Antibody mutations at the interface with NspV

The target is NspV, a type II restriction enzyme from Nostoc sp., and the sequence used here may represent one domain of it. The site is a mostly helical surface with adjoining loops and a short stretch of strand.

Target sequence: TILTIEALRTEAAIFSAAESIHPEPLLYGVTDGKAVGTYIEQKFRLYLKEHYEFVQGNSASGIDFPGLLVDVKVTSIRQPQSSCPFKSARQKIFGLGYSLLIFVYDKIDNSTNRTATLNILHTIYVSAERTADFQMTRGIRNILANEGNKDDLIAFMSDRNLPVDEIEAGNVADEILRNPPMQGFLTISNALQWRLQYGRVIERAGQEDGILTVYRNNP

Starting antibody Fv, with each chain numbered sequentially: VH: QVQLVESGGGVVQPGRSLRLSCTASGFTFSDYAMHWVRQAPAKGLEWVAVIWYDGSNKYYADSVKGRFTFSRDNSQDTLYLQLNSLRPEDTAVYYCARHPLYSGSKWGAFDIWGQGTMVTVSS VL: AIRMTQSPSSFSASTGDRVTITCRASQDISSYVAWYQQKSGKAPKFLIYAASTLQSGVPSRFSGSGSGTDFTLTINSLQSEDFATYYCQQYYSTPYTFGQGTRVEIT

Here is the predicted structure of the unmutated complex.
């Protein structure tokens, strides 16, 4: 069966429930969030391969499901963030260029039993147009709502230290005027790569178009 | 045909080393965690070690910790177990075993075993 | 480490008999028990996982039960090919451990 976004979301919910129930003795004592994330991404991919056909991601594509334009992120509830490669400053305004499927876990080690449980508390799908930066898009949308012009947009981008030169800033401002961005819901900060923070999408899942609750652990 | 084939066993004196290999075929090797399990002559089964699907993490039984080293080469579909400072109590048939990461509730059980390779440590 | 204790260590049986083998864990391991069959000179063969679920291709005369600390393998009309040694194994935590084995012999 060919994998669709709808099937991906349904299967992610089933996977989240199943993963939250059983112990993970191989995760006991693993403190590296990247290792936990890679482990869960591999299990999810193997889960899907049993019944679905899809193009698998590689280092060249940079995302997990390039045929669907979806990337998988696995993050701890205690500090729900991850990184992704910087492609363009435009991503803070117009979005990452792909959707996110986010698994948010709470990992509990039991030292008496020498095993772990990886309790998935939230699984969230964020459509591509909602992956832009919250503050950047809110400010731009306010400027547009108050009939701001190209110079106002360029000044705002400069005040917020958007990493663009003067020519690129002008081109982005022209694009904003032609195609106003939607409100984004990530927090995107600069580092060696983009740092994506998910607190707002966890809070707003199910309350905003394009920010969907796929799974929630309700006791 | 899913298959695991061990090799590298033999007779060695105490304190010496051996390197065991296990070659996989018929399945996507990099999708599985892999284990070594040994069985002394006329005795029961003893778990020895596990390695993650990508080789990044490993766990060993206390009886071999510090002496044995587990590795894998996913480009060659091969496992390696380096047996150092061998003792007479390491005498056993050594099996490699496949660990399905996900298939409902059977993760952690060993669904496919090799035929084993014999290691004898005697003076 | 979690100790798995099997009983009996061996016994004799005839074709058609109902055979019961027990396995006790030294602590609660929920249902994370597998059973294996091993014939002389051969590798173990996977029979049961999750205490009670038969692996594909295993005859229905085999069944497993138990949860917590006490587990049972039952062969409900022994066949000639069932004379072998049987092992339980916990996969709840590392180190993974096996019972000492139960040898089922021809009367």
């Amino acid at each position: 069966t060919i994998l669709t976004i709808e099937a991906l979301r349904t299967e992610a919910a089933i996977f989240s429930a199943a993963e939250s129930i059983h112990p993970e003795p191989l995760l006991y004592g693993v403190t590296d969030g990247k290792a936990v994330g890679t482990y869960i991404e591999q299990k999810f991919r193997l889960y899907l391969k049993e019944h679905y056909e899809f193009v698998q991601g590689n280092s060249a594509s940079g995302i997990d499901f390039p045929g669907l334009l979806v990337d998988v992120k696995v993050t701890s509830i205690r500090q729900p963030q991850s990184s992704c490669p910087f492609k363009s400053a435009r991503q803070k305004i117009f979005g990452l260029g792909y959707s996110l499927l986010i698994f948010v876990y709470d990992k509990i080690d039991n030292s008496t039993n020498r095993t772990a449980t990886l309790n998935i508390l939230h699984t969230i799908y964020v459509s591509a147009e909602r992956t832009a930066d919250f503050q950047m898009t809110r400010g731009i949308r306010n400027i547009l709502a108050n009939e701001g012009n190209k110079d106002d947009l360029i000044a705002f981008m400069s005040d917020r230290n958007l990493p663009v030169d003067e020519i690129e800033a002008g081109n982005v401002a022209d694009e904003i005027l032609r195609n106003p961005p939607m409100q984004g819901f990530l927090t995107i900060s600069n580092a060696l790569q983009w740092r994506l923070q998910y607190g707002r999408v966890i809070e707003r899942a199910g309350q905003e178009d394009g920010i969907l609750t796929v799974y929630r652990n309700n006791p | 045909q899913v298959q695991l084939v061990e090799s590298g066993g033999g007779v060695v004196q105490p304190g010496r080393s051996l390197r065991l290999s296990c070659t996989a075929s018929g399945f996507t090797f990099s999708d599985y965690a892999m284990h070594w399990v040994r069985q002394a002559p006329a005795k029961g089964l003893e778990w020895v070690a596990v390695i993650w699907y990508d080789g990044s993490n490993k766990y060993y039984a206390d009886s071999v910790k510090g002496r044995f080293t587990f590795s894998r080469d996913n480009s060659q579909d091969t496992l390696y177990l380096q047996l150092n400072s061998l003792r007479p109590e390491d005498t056993a048939v050594y099996y490699c075993a496949r660990h399905p990461l996900y298939s409902g509730s059977k993760w952690g059980a060993f669904d496919i075993w090799g035929q084993g390779t014999m290691v004898t440590v005697s003076s | 480490a979690i100790r798995m204790t099997q009983s009996p260590s061996s016994f004799s049986a005839s074709t058609g008999d109902r055979v019961t083998i027990t396995c006790r864990a030294s602590q609660d391991i929920s249902s994370y028990v597998a059973w294996y069959q091993q014939k002389s000179g051969k590798a173990p063969k996977f029979l049961i996982y999750a205490a009670s679920t038969l692996q594909s291709g295993v005859p229905s005369r085999f069944s497993g039960s138990g949860s917590g600390t006490d587990f049972t393998l039952t062969i409900n009309s022994l066949q000639s090919e069932d004379f072998a040694t049987y092992y339980c194994q916990q996969y709840y935590s590392t180190p993974y451990t096996f019972g000492q084995g139960t040898r089922v012999e021809i009367t």

Every structure and binding outcome described here is computed rather than measured. In the starting model, the heavy chain covers target L26 and the helix bearing Y39, Q42 and L46, while the light chain meets target P23, P25 and N113 to T115. Each design is made from and compared with the template, the best design so far.

Design 1 makes the heavy-chain mutation A33F and gives a predicted gain. In CDR-H1, the alanine only grazes target L26, whereas phenylalanine packs against target Y39. The larger ring probably fills space that a methyl group leaves open, offering the tyrosine an aromatic partner. Neighboring contacts also shift, with heavy-chain W52 trading target L26 for T38. This design becomes the template.

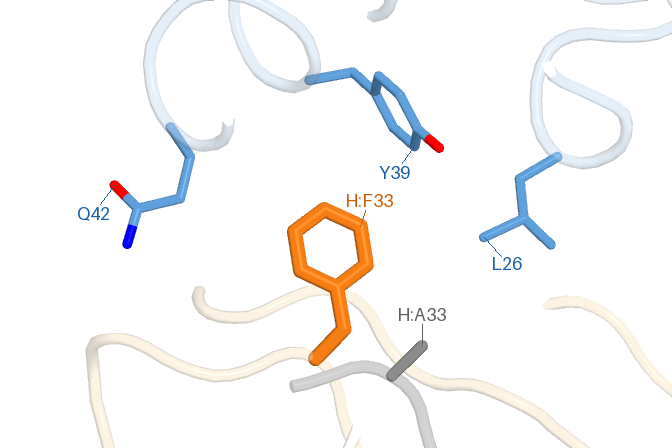
Heavy-chain A33F, with the old side chain in gray, the new one in orange and target L26, Y39 and Q42 in blue. Throughout, dashed lines are the polar contacts of just the one model drawn; the text counts only contacts that most of the models share.

Design 2, heavy-chain F33A+S103T+W107Y, is predicted to be strongly deleterious. Alanine gives up the packing on target Y39. In the template's CDR-H3, W107 hydrogen-bonds to target Y39 and lies against Y39, K43 and L46. Tyrosine keeps the hydrogen bond but packs against target H22 and K43, and heavy-chain T103 adds only a glancing contact with H22. Poorer burial of target Y39 may account for the loss.

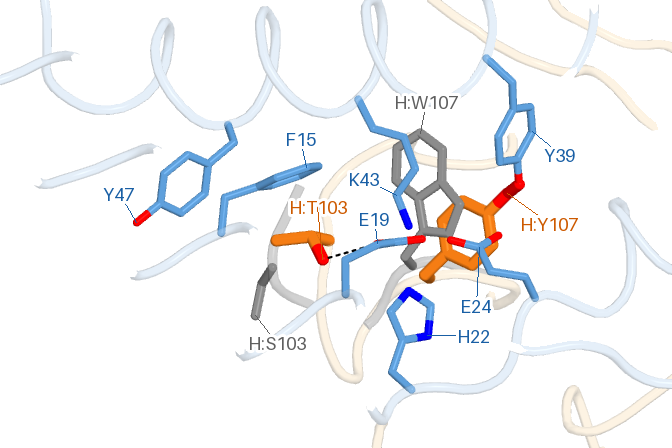
Heavy-chain S103T+W107Y with target residues including H22, Y39 and K43.

Design 3, heavy-chain F33A+W107Y+G108P, gives a large predicted loss. The model cannot place this antibody reliably, so there are no new contacts to interpret. Proline may restrict a CDR-H3 backbone that needs glycine's flexibility, but its effect cannot be separated from replacing the residues that rest on target Y39.

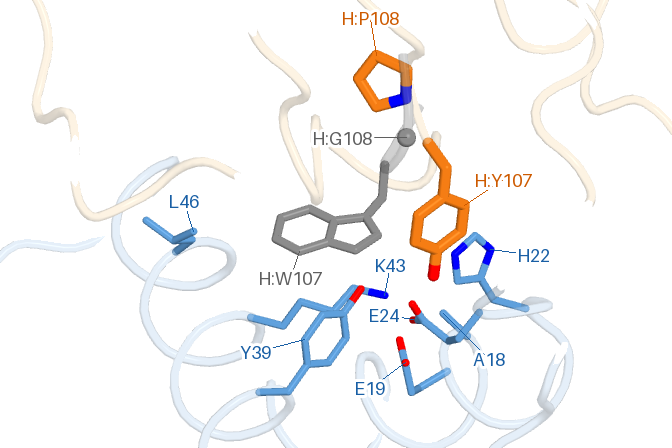
Heavy-chain W107Y+G108P with target residues including Y39, K43 and L46.

Design 4, heavy-chain F33A+K106R+W107Y, is computed to be unfavorable. Heavy-chain K106 has no stable target contact, and arginine there forms a salt bridge with target E50. However, heavy-chain A33 and Y107 both lose hold of target Y39. The new charge pair apparently does not make up for the missing packing.

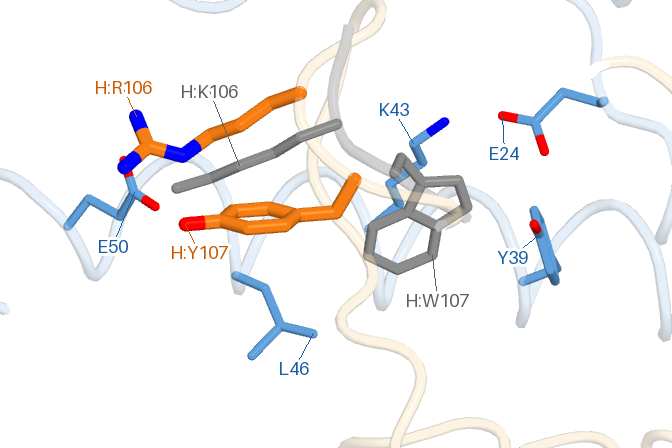
Heavy-chain K106R+W107Y with target residues including Y39, L46 and E50.

Design 5, heavy-chain F33A+Y102F+W107Y, is predicted to diminish binding sharply. In CDR-H3, Y102 packs against target F15, K43, L46 and Y47, while phenylalanine, lacking the hydroxyl, lies against L46 and E50. Heavy-chain Y107 spreads over the target's H22 to L26 region and hydrogen-bonds to E24 and Y39. Even this broad contact seems unable to offset what heavy-chain positions 33 and 102 give up.

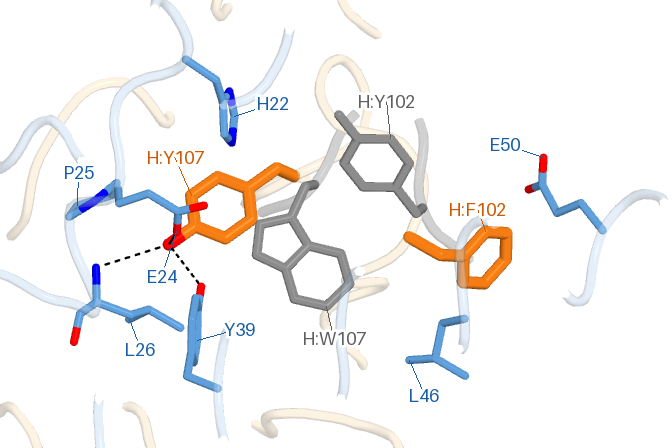
Heavy-chain Y102F+W107Y with target residues including E24, Y39, L46 and E50.

For design 6, heavy-chain F33Y+W107Y+G108D, the predicted effect is strongly negative. Heavy-chain Y33 packs against target L26 and Y39, but heavy-chain Y107 disengages, and D108 only brushes target P25. A ring at position 33 is therefore not sufficient. The cost could come from the added hydroxyl, the missing tryptophan or an unpaired charge in place of glycine. Design 1 remains the template.

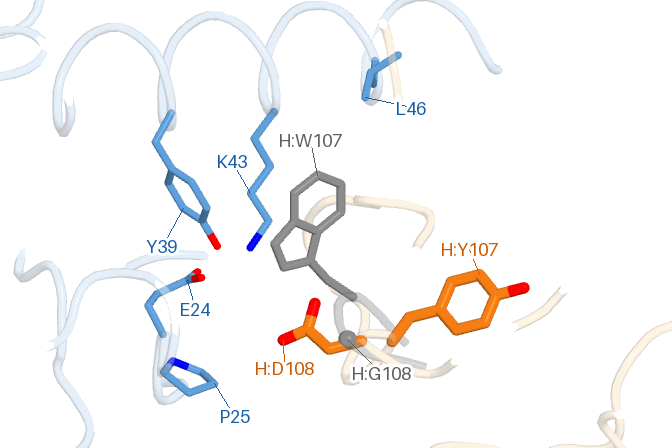
Heavy-chain W107Y+G108D with target residues including P25, Y39 and K43.

Design 7, heavy-chain S103M + light-chain Y96F, is predicted to boost binding. The CDR-H3 serine has no lasting contact, whereas methionine reaches target F15, A18, E19 and Y47. A long, flexible, nonpolar side chain plausibly suits this partly aromatic patch between helices. In CDR-L3, the ring at position 96 shifts from target L26 to P25. Methionine brings the more visible change, though neither mutation is tested alone. Both enter the template.

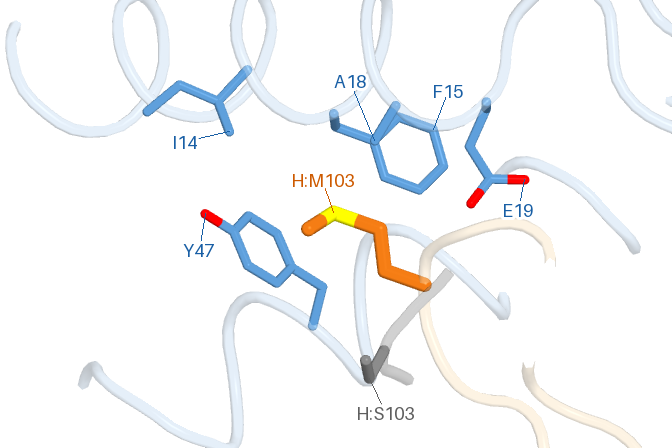
Heavy-chain S103M with target I14, F15, A18, E19 and Y47.

Design 8, heavy-chain N57I+S105P + light-chain T94V, is predicted to be neutral. In CDR-H2, isoleucine settles against target V30, which asparagine only skims, while the CDR-H3 proline loses serine's faint contact with target H22. Light-chain V94 packs against target P25, but the backbone hydrogen bond from T94 to target R114 disappears. Added nonpolar contact and lost polar contact may roughly cancel, and the template stays.

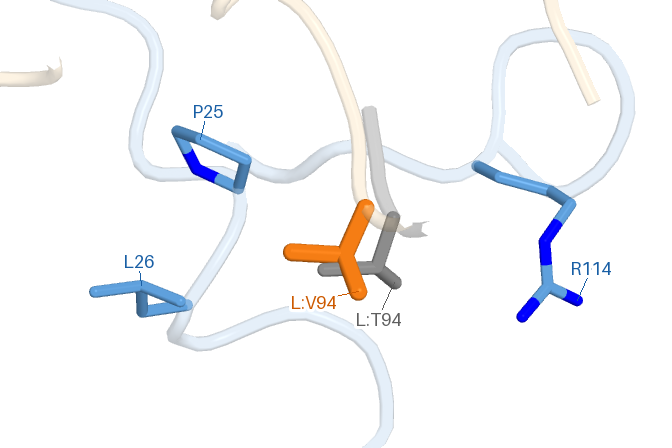
Light-chain T94V with target P25, L26 and R114.

Design 9, heavy-chain M103S+W107Y + light-chain F96Y, gives a predicted loss. Serine vacates the methionine's patch, retaining only a marginal contact with target Y47, and heavy-chain G104 loses its backbone hydrogen bond to target E19. Heavy-chain W107, which only grazes target L26 in this template, gives way to a tyrosine against target H22. Either ring at light-chain position 96 packs against target P25, so removing methionine is the likeliest cause.

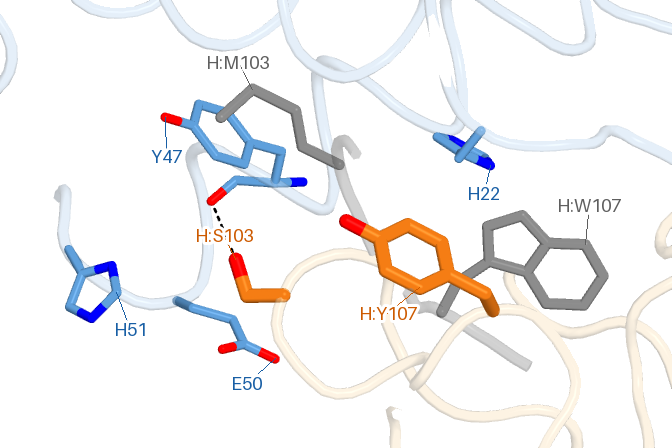
Heavy-chain M103S+W107Y, with the old binder overlaid on the new pose, beside target H22, Y47, E50 and H51.

Design 10, heavy-chain N57I+Y102R+S105P + light-chain T94V, brings no clear predicted change. Heavy-chain Y102 is only loosely engaged in this template, and arginine there makes a salt bridge with target E50. Heavy-chain I57 and P105 rest on target V30 and H22, respectively. Against this, light-chain V94 again trades the bond to target R114 for packing on P25, and heavy-chain D31 loses its salt bridge with target R45. The exchanges appear to balance.

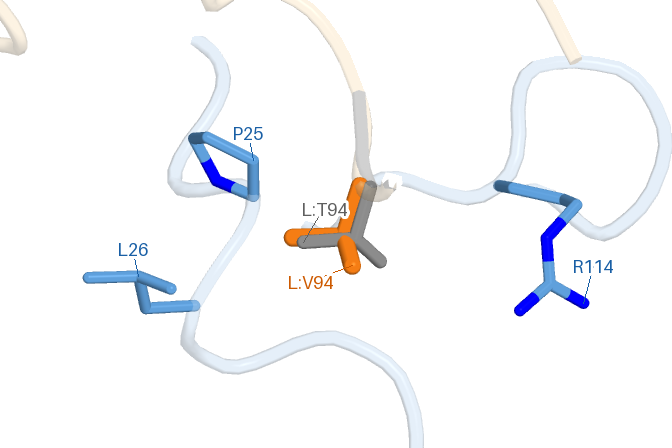
Light-chain T94V beside target P25, L26 and R114.

Design 11, heavy-chain Y102R+S105P + light-chain S30R, is computed to be neutral. The contacts with target E50 and H22 recur, and in CDR-L1, arginine replaces an unengaged serine and hydrogen-bonds to the backbone of target I21. Meanwhile, heavy-chain M103 and G104 lose their contacts with target E19, possibly offsetting the additions. Design 7 is still the template.

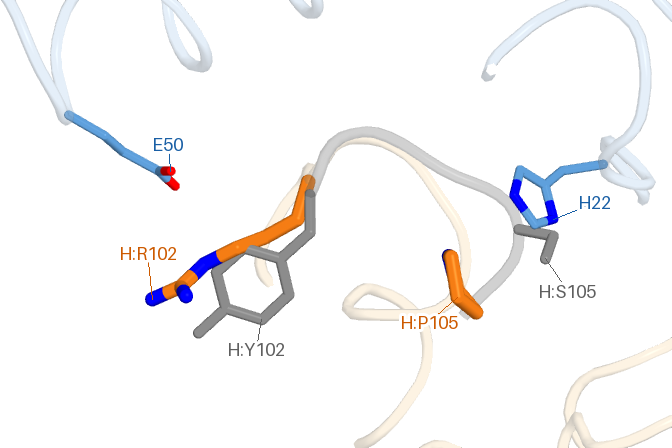
Heavy-chain Y102R+S105P with target H22 and E50.

Design 12, heavy-chain N57I+Y102R+S105P+W107Y, is predicted to be slightly beneficial. Loose contacts become defined ones: isoleucine meets the nonpolar target V30, arginine pairs with acidic E50, and proline rests against the H22 ring. Heavy-chain Y107, like the tryptophan it replaces, is only weakly engaged. Unlike design 10, this one has Y107 and keeps light-chain T94, and either difference could supply the small edge. All four mutations pass into the template.

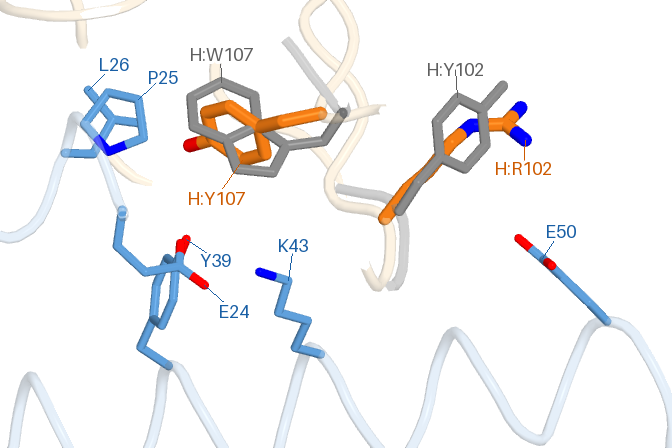
Heavy-chain Y102R+W107Y with target residues including P25, Y39 and E50.

Design 13, heavy-chain P105W + light-chain S30R, gives a slight predicted loss. Tryptophan packs against target H22 as proline does, finding no new partner for its bulk. Light-chain R30 reaches the target's I21 backbone and P23, but light-chain Y32 and F96 lose packing on target P25 and L26, respectively. The larger side chains may nudge the surrounding interface out of place.

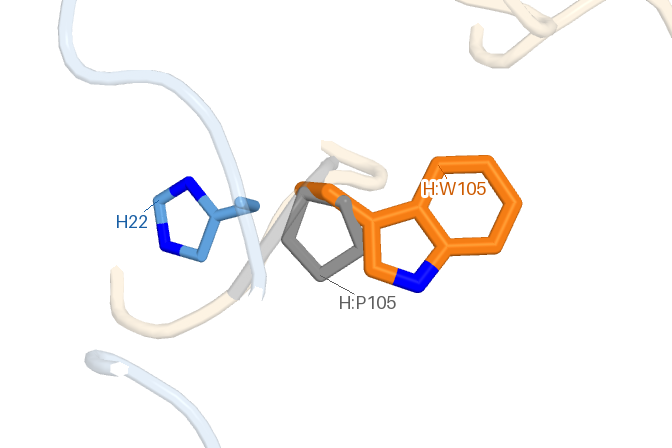
Heavy-chain P105W with target H22.

For design 14, heavy-chain K106D + light-chain S30R, the predicted effect is negligible. Neither lysine nor aspartate at heavy-chain position 106 holds a target contact, which may be why the charge reversal is tolerated. Light-chain R30 again bonds to the target's I21 backbone and lies against P23, with no evident benefit. Neither mutation is kept.

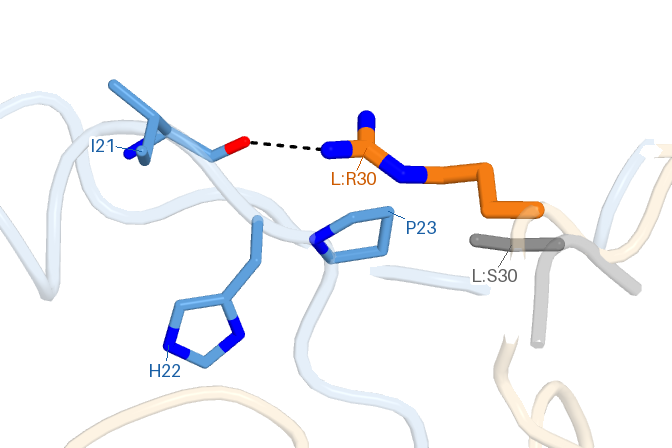
Light-chain S30R with target I21, H22 and P23.

Design 15, heavy-chain M103L + light-chain S30R, is computed to be slightly unfavorable. Leucine contacts the same target residues as methionine, but neighboring heavy-chain G104 loses its backbone hydrogen bond to target E19. Light-chain R30 only skims target I21 to P23. Branched leucine may fit the patch less easily than methionine, although the paired mutations leave this uncertain. The template is unchanged.

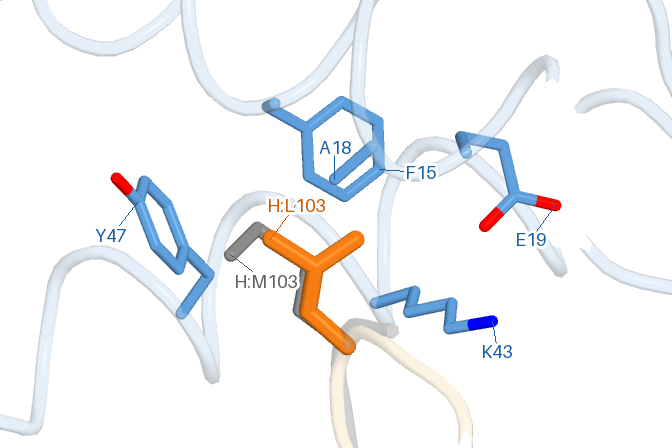
Heavy-chain M103L with target F15, A18, E19, K43 and Y47.

The best design overall is design 12, which shows a large predicted gain over the start and has a confidently modelled interface. It carries heavy-chain A33F+N57I+Y102R+S103M+S105P+W107Y and light-chain Y96F.

Final sequence: VH: QVQLVESGGGVVQPGRSLRLSCTASGFTFSDYFMHWVRQAPAKGLEWVAVIWYDGSIKYYADSVKGRFTFSRDNSQDTLYLQLNSLRPEDTAVYYCARHPLRMGPKYGAFDIWGQGTMVTVSS VL: AIRMTQSPSSFSASTGDRVTITCRASQDISSYVAWYQQKSGKAPKFLIYAASTLQSGVPSRFSGSGSGTDFTLTINSLQSEDFATYYCQQYYSTPFTFGQGTRVEIT

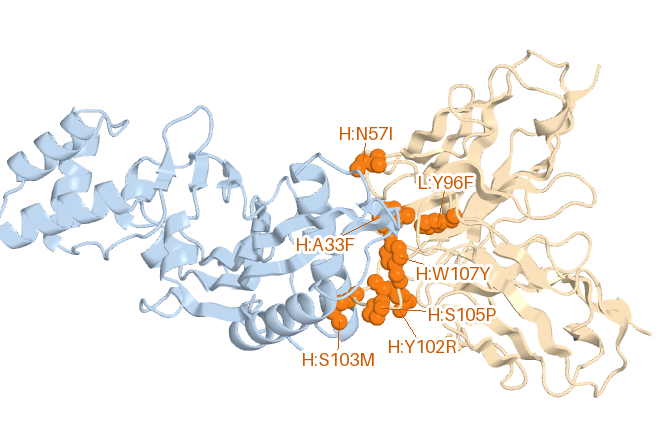
The final complex, with the target in pale blue, the binder in pale orange and side chains that differ from the start as orange spheres.

Against this target, the predictions favor nonpolar packing in two places: phenylalanine at heavy-chain position 33 against target L26 and Y39, and a long, flexible side chain such as methionine at heavy-chain position 103 against target F15, A18, E19 and Y47. Only the first is supported by a single mutation. Weaker evidence, all from combinations, favors heavy-chain I57 by target V30, a positive charge at heavy-chain position 102 by target E50, compact heavy-chain P105 by target H22, and light-chain F96 over target P25 and L26.

Unchanged residues carry the rest of the modelled interface. Aromatic heavy-chain W52 and Y53 and aliphatic L101 surround target Y39, acidic heavy-chain D31 pairs with target R45 and K49, and heavy-chain Y59 bonds to the target backbone at L26 and Y28. Light-chain Y32 and Y92 cover target P23, while light-chain S93 and T94 hydrogen-bond to target R114.

The predictions disfavor combinations that shrink heavy-chain position 33 or 103 or put proline or aspartate at heavy-chain G108, and, more mildly, those with heavy-chain L103 or W105. They give no support for sacrificing the central packing to gain a salt bridge or hydrogen bond at the edge of the site.